# Mutations in a nanobody against a Microvirga DUF551 protein

The target was a DUF551 domain-containing protein from Microvirga.

Target sequence: MTTGRWLDVSAAPRDGSPVLLWIQDDDSPPDFPVTVGFWETDEIFGVSFWRVFSAHGSSTDFDQHVRGWMPLPQVPDA

Starting nanobody (VHH), numbered sequentially: DVQLQESGGGLVQAGGSLRLSCAASGSVSRFLVMGWWRQAPGKEREFVARISREGTTTLADSVKGRFTISIDSAENTLALQMNRLKPEDTAVYYCFAYLDRPYWGQGTQVTVSS

Computed backbone of the complex, before any changes:
Amino acid sequence: MTTGRWLDVSAAPRDGSPVLLWIQDDDSPPDFPVTVGFWETDEIFGVSFWRVFSAHGSSTDFDQHVRGWMPLPQVPDA
Amino acid sequence: DVQLQESGGGLVQAGGSLRLSCAASGSVSRFLVMGWWRQAPGKEREFVARISREGTTTLADSVKGRFTISIDSAENTLALQMNRLKPEDTAVYYCFAYLDRPYWGQGTQVTVSS
């Protein structure tokens, strides 16, 4: 049996590649507790963070609430 | 919808000190980083200092050892303590806060006389 499992966020790619992120914030629950996100860096201001896709565009509100990650599934072969 | 307001600027003699403050709408704890840039007449805006949400500070080489950046969570403000001021520190000082992008204050003038 092959099942996906959530990987430790410390091992998540920080090169801007999109991944699945698991987000948990009990005080302000996300629209999508599992969604696509990527590590974003603004070198001018010296800041790096997770940007995630939400119901109304992208969000950075959950940067401190990423619990785990998984690679995105591959597009199926034709 | 982020509003930032600087205060504490003014005229000071070389060797003196000033403390700048930046008040933010909403909680400062939500910003990824806060900090200060400055712009002297005829020059481009340049980085001065930043502090991350985790408390990590970074200062420009020209101000290291003289300036200290801090967040006062109780007052919901960012501060810049400027000691041993020099005439070349004369500039408009801008507060910034980074949430999804940088947000800027209107600036406060600091003038250091010889």

All structures and binding effects described here were predicted by computation, and none was measured experimentally.

## Round 1: Y98→I

Y98→I in the binder's CDR3 gave far lower predicted affinity than the starting design, which remained the reference. Y98 had hydrogen-bonded to target D42 and rested against D42, F45, V47 and F49. The variant could not be placed reliably on the target, suggesting that a shorter, branched side chain was a poor substitute for the ring.

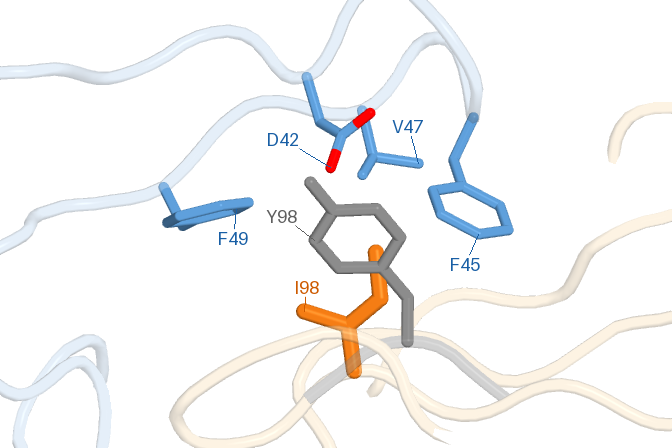
Y98→I, with the old side chain in gray, the new one in orange, and target D42, F45, V47 and F49 in blue. Each close-up shows one of several predicted models, with close polar atoms joined by dashes; a bond that most other predictions lack is treated as absent in the text.

## Round 2: Y98→F and L99→R

The CDR3 pair Y98→F and L99→R was predicted to be harmless but brought no gain, and was not kept. F98 preserved the ring's packing without the hydrogen bond to target D42. R99 retained a backbone hydrogen bond to target T60 and added a salt bridge with D61, so a loss and a gain may have cancelled.

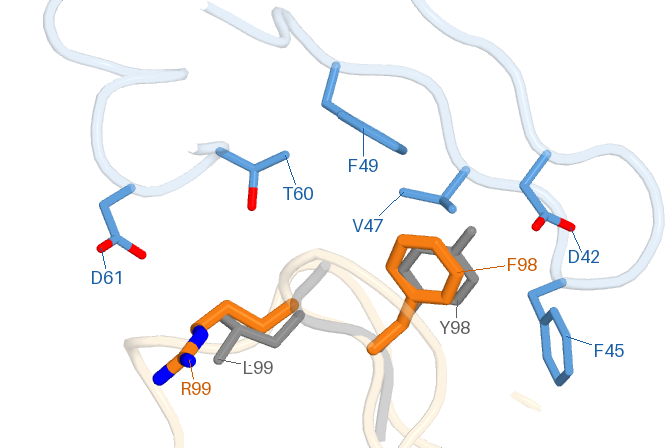
Y98→F and L99→R with target D42, F45, V47, F49, T60 and D61.

## Round 3: L99→Y and P102→T

Predicted affinity decreased sharply with L99→Y and P102→T, both in CDR3. In the reference, the L99 backbone bonded to target T60, and P102 lay against target F45. No dependable complex emerged, and neither mutation could be blamed individually.

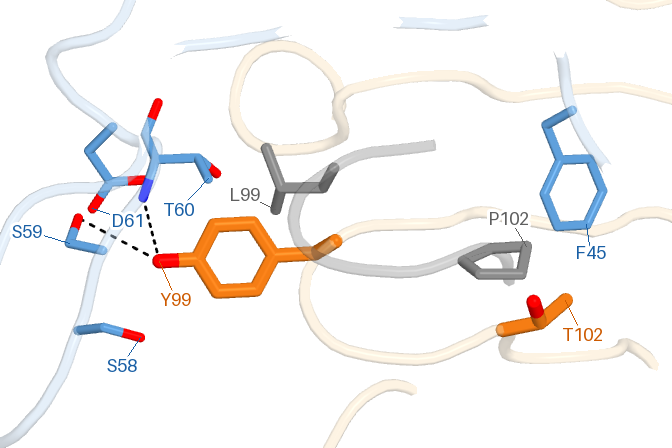
L99→Y and P102→T with target F45, S58, S59, T60 and D61.

## Round 4: L99→R and R101→Q

Combining L99→R with R101→Q in CDR3 was predicted to be very harmful. The variant's position on the target was uncertain. Binder R101 had made no consistent target contact, so the contacts offered little explanation.

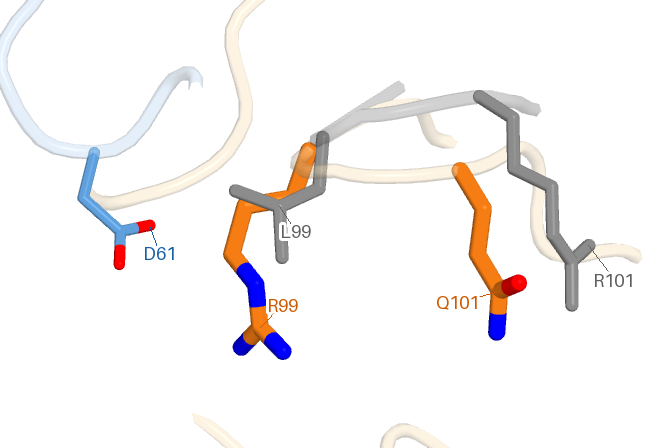
L99→R and R101→Q, overlaid on the reference pose, with target D61.

## Round 5: L99→R

With L99→R alone, predicted affinity increased, and this variant became the reference. Its only steady contact at this position remained the backbone hydrogen bond to target T60, although attraction to the acidic D61, seen in round 2, may have helped. The comparison also implicated R101→Q in round 4, perhaps through an effect on loop shape.

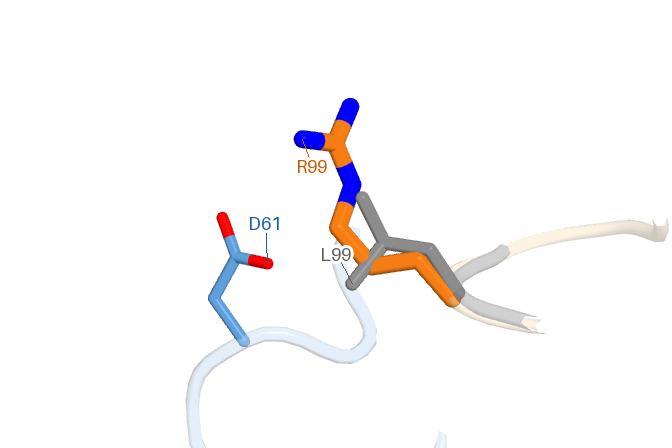
L99→R beside target D61.

## Round 6: R30→K

R30→K in CDR1 left predicted affinity essentially unchanged, and the reference stood. R30 had only grazed target D61, whereas K30 settled against it. The swap conserved the positive charge, and the closer contact brought no evident benefit.

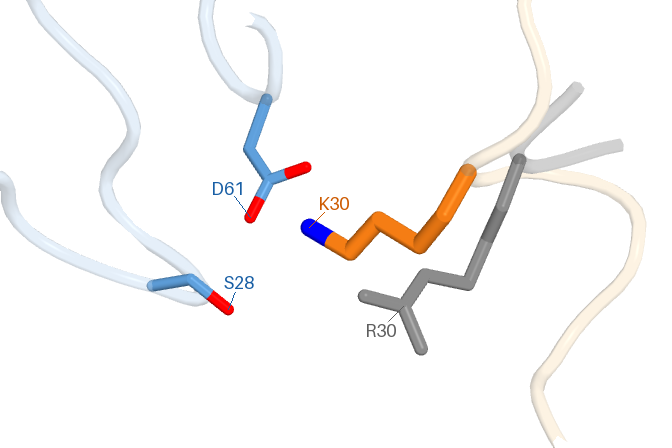
R30→K with target S28 and D61.

## Round 7: R53→N and T56→V

Predicted affinity was lower after the CDR2 mutations R53→N and T56→V. R53 had leaned on target Q64, which the shorter asparagine scarcely reached. Binder position 56 had no stable target contact in either form. The weakened packing was a plausible cause, but the two effects were not separated.

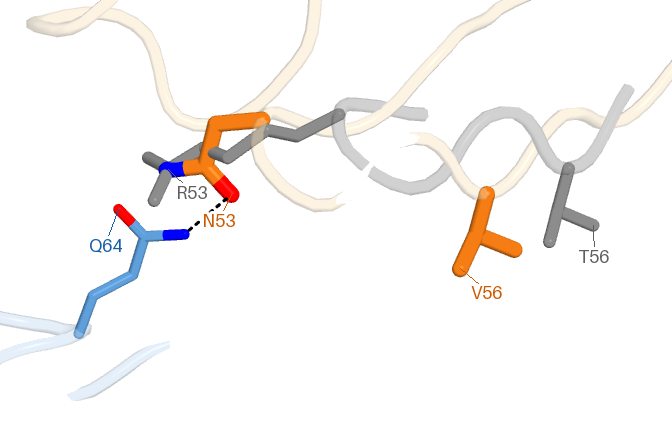
R53→N and T56→V with target Q64.

## Round 8: Y98→K and R99→L

Y98→K with the reversion R99→L was predicted to be harmful. K98 formed a salt bridge with target D42 and still touched F49, but gave up F45 and V47 and brought its charge near the positive target R51. L99 lacked the backbone bond to target T60. Elsewhere, binder L32 lost target V47, while binder R53 gained a salt bridge with target D63. The new charge pairs apparently did not make up for the losses.

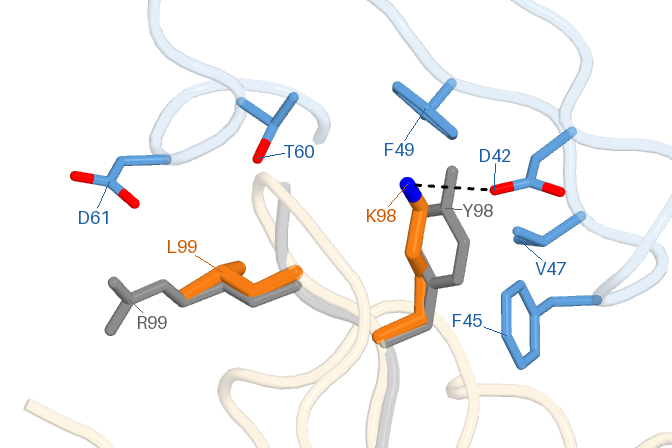
Y98→K and R99→L with target D42, F45, V47, F49, T60 and D61.

## Round 9: R30→K and V33→A

The CDR1 pair R30→K and V33→A increased predicted affinity, and both joined R99 in the reference. K30 lay against target D61, while A33 only brushed target V47 and binder L32 lost its contact with that residue. Because R30→K alone had been neutral, the gain pointed to V33→A, at least alongside K30. Reduced contact did not explain it, though a smaller side chain may have let the loop sit more comfortably.

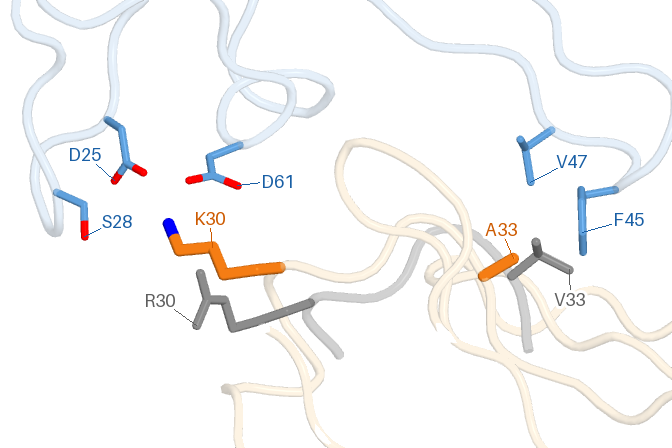
R30→K and V33→A with target D25, S28, F45, V47 and D61.

## Round 10: K30→R and Y98→F

Predicted affinity decreased when K30→R in CDR1 accompanied Y98→F in CDR3. R30 did not hold the contact with target D61, and F98 kept its packing but lacked the hydroxyl that bonded to target D42. Either loss could have contributed.

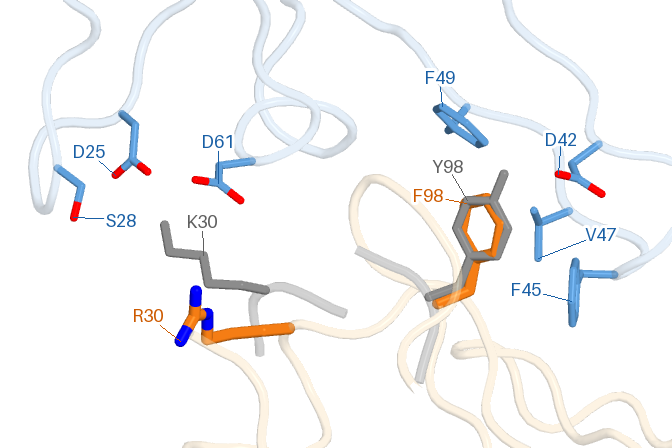
K30→R and Y98→F with target D25, S28, D42, F45, V47, F49 and D61.

## Round 11: L32→N

L32→N in CDR1 lowered predicted affinity. Leucine had spanned target F49 and D63, whereas asparagine reached only F49. A polar amide was probably a poorer neighbor for that aromatic ring than a hydrocarbon side chain.

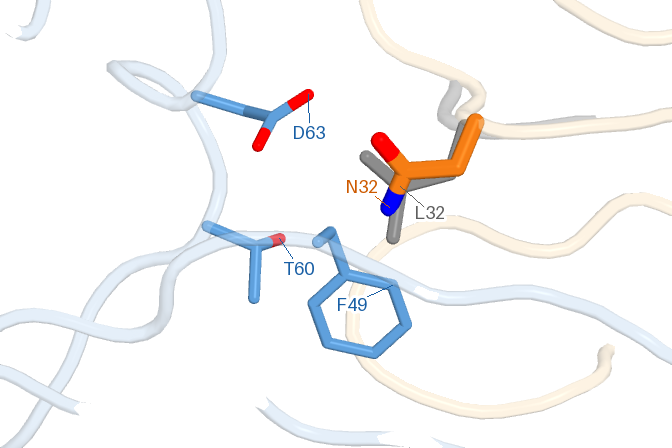
L32→N with target F49, T60 and D63.

## Round 12: R99→N

The CDR3 mutation R99→N was predicted to be harmful. In the current reference, R99 made both its backbone bond to target T60 and a salt bridge with D61. N99 hydrogen-bonded to T60, but the salt bridge disappeared, as did the packing of binder K30 against D61. This supported a role for positive charge beside that acidic target loop.

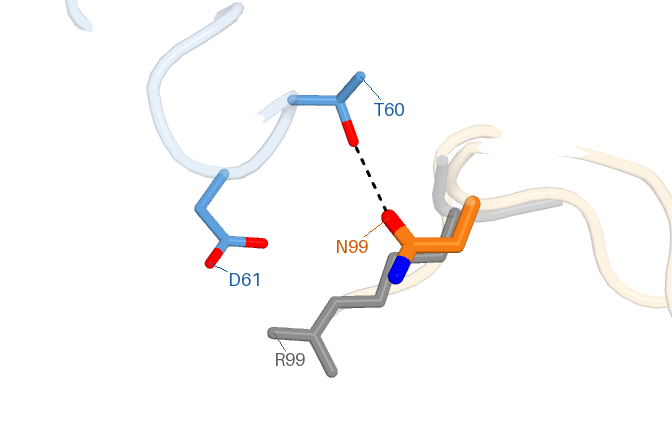
R99→N with target T60 and D61.

## Round 13: R53→N and E54→D

Predicted affinity was higher with R53→N and E54→D in CDR2, and both entered the reference. R53 had by now formed a salt bridge with target D63. N53 replaced it with hydrogen bonds to target D63 and Q64 and still rested against Q64, while D54 gave up the bond that E54 had made to Q64. Binder K30 gained a salt bridge with target D25, binder L32 reached target T60, and binder R50 stopped packing against target F45.

Since R53→N had been part of an unfavorable pair in round 7, its value may have depended on its surroundings. One possibility was that shortening residue 54 left Q64 free to bond with N53.

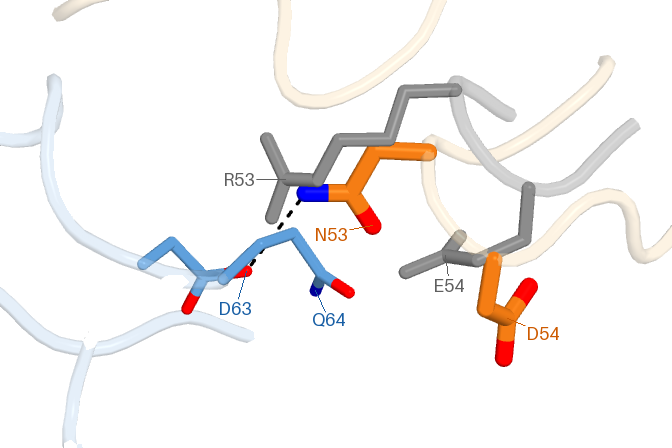
R53→N and E54→D with target D63 and Q64.

## Round 14: A33→V and T56→I

A large decrease in predicted affinity followed A33→V in CDR1 and T56→I in CDR2. No trustworthy bound arrangement was found. A33 had made only marginal contact with target V47, and T56 no steady contact at all, so lost interactions did not explain the result. It agreed with the preference for alanine in round 9, but a hydrophobic residue at 56 had also featured in round 7.

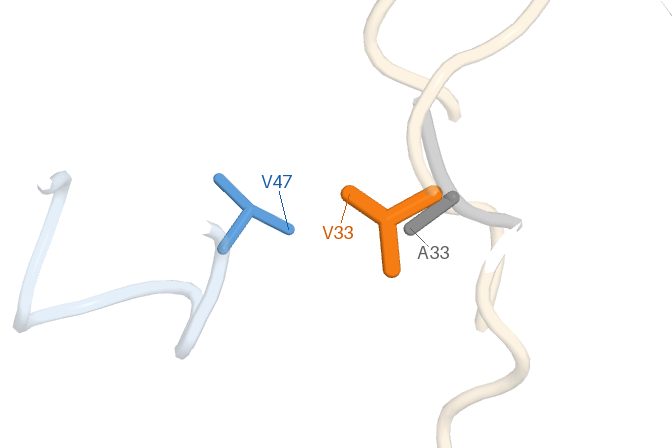
A33→V, overlaid on the reference pose, with target V47.

## Round 15: K30→D and F96→Y

K30→D in CDR1 with F96→Y in CDR3 was predicted to be strongly harmful. D30 lost both the salt bridge with target D25 and the contact with D61, while Y96 stayed against target F45. Binder L32 lost target T60, and binder N53 lost its bond to target D63 and its packing against Q64. Repulsion between D30 and the target's aspartates was a likely cause, although a cost from the added hydroxyl at 96 could not be excluded.

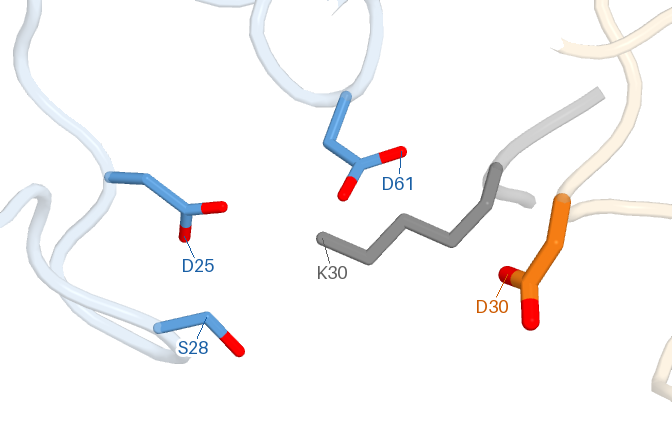
K30→D with target D25, S28 and D61.

## Round 16: K30→Y and L32→Y

Predicted affinity was far lower with K30→Y and L32→Y in CDR1. Y30 lost the salt bridge with target D25 and hardly met D61. Y32 contacted target V47, F49 and D63 and bonded to the T60 backbone, which also gained a bond from binder R99. Binder R50 traded its bond to the target F45 backbone for packing, and binder N53 again lost its D63 bond and Q64 packing. The new contacts seemingly could not offset the missing charge and the disturbed CDR2 interactions.

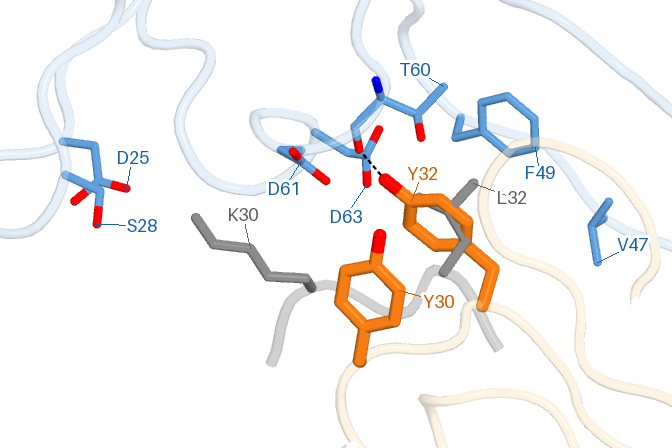
K30→Y and L32→Y with target D25, S28, V47, F49, T60, D61 and D63.

## Round 17: Y98→W

Y98→W in CDR3 greatly decreased predicted affinity. Tryptophan still lay against target D42, F45, V47 and F49 but made no hydrogen bond to D42. Variants with F98 had also lacked that bond and had fared less badly, so the larger ring probably fitted poorly as well.

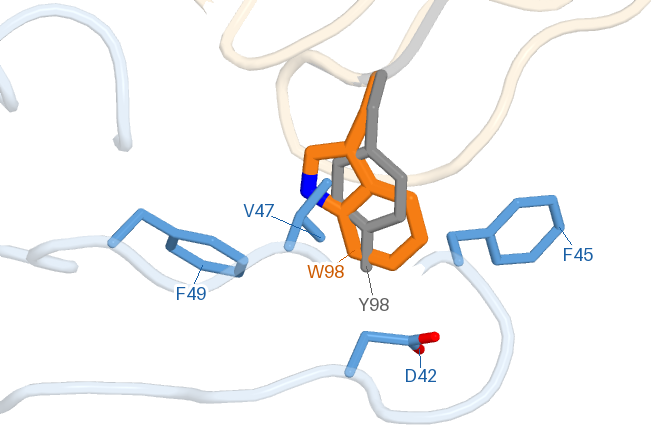
Y98→W with target D42, F45, V47 and F49.

## Final design and target preferences

The best design came from round 13 and carried R30→K, V33→A, R53→N, E54→D and L99→R. Its predicted affinity was far higher than that of the starting design, and its interface was modelled with moderate confidence.

Final sequence: DVQLQESGGGLVQAGGSLRLSCAASGSVSKFLAMGWWRQAPGKEREFVARISNDGTTTLADSVKGRFTISIDSAENTLALQMNRLKPEDTAVYYCFAYRDRPYWGQGTQVTVSS

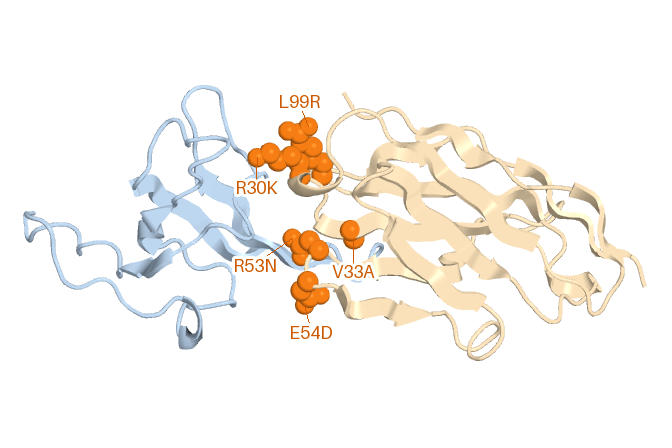
The final complex, with the target in pale blue, the binder in pale orange and the mutated side chains as orange spheres.

The predictions favored a binder that covered the target's hydrophobic patch of I44, F45, V47 and F49. Binder W37, F96, Y98, P102 and W104 surrounded target F45, and tyrosine suited position 98 best, combining a ring with a hydrogen bond to target D42. Binder R50 bonded to the target F45 backbone, while the backbones of binder R99 and D100 bonded to target T60 and R51, respectively.

Around that core, the predictions favored positive or hydrogen-bonding partners for the target's acidic loops: K30 for target D25 and D61, R99 for D61, and N53, accompanied by D54, for D63 and Q64. They also preferred a medium-sized hydrophobic leucine at binder position 32 and a small alanine at 33. They disfavored isoleucine or tryptophan at 98, asparagine at 32 or 99, and glutamine in place of R101, even though R101 made no steady target contact. Lysine at 98, an acidic or aromatic residue at 30, tyrosine at 32 and hydrophobic residues at 56 also appeared best avoided, although those were tested only alongside other mutations.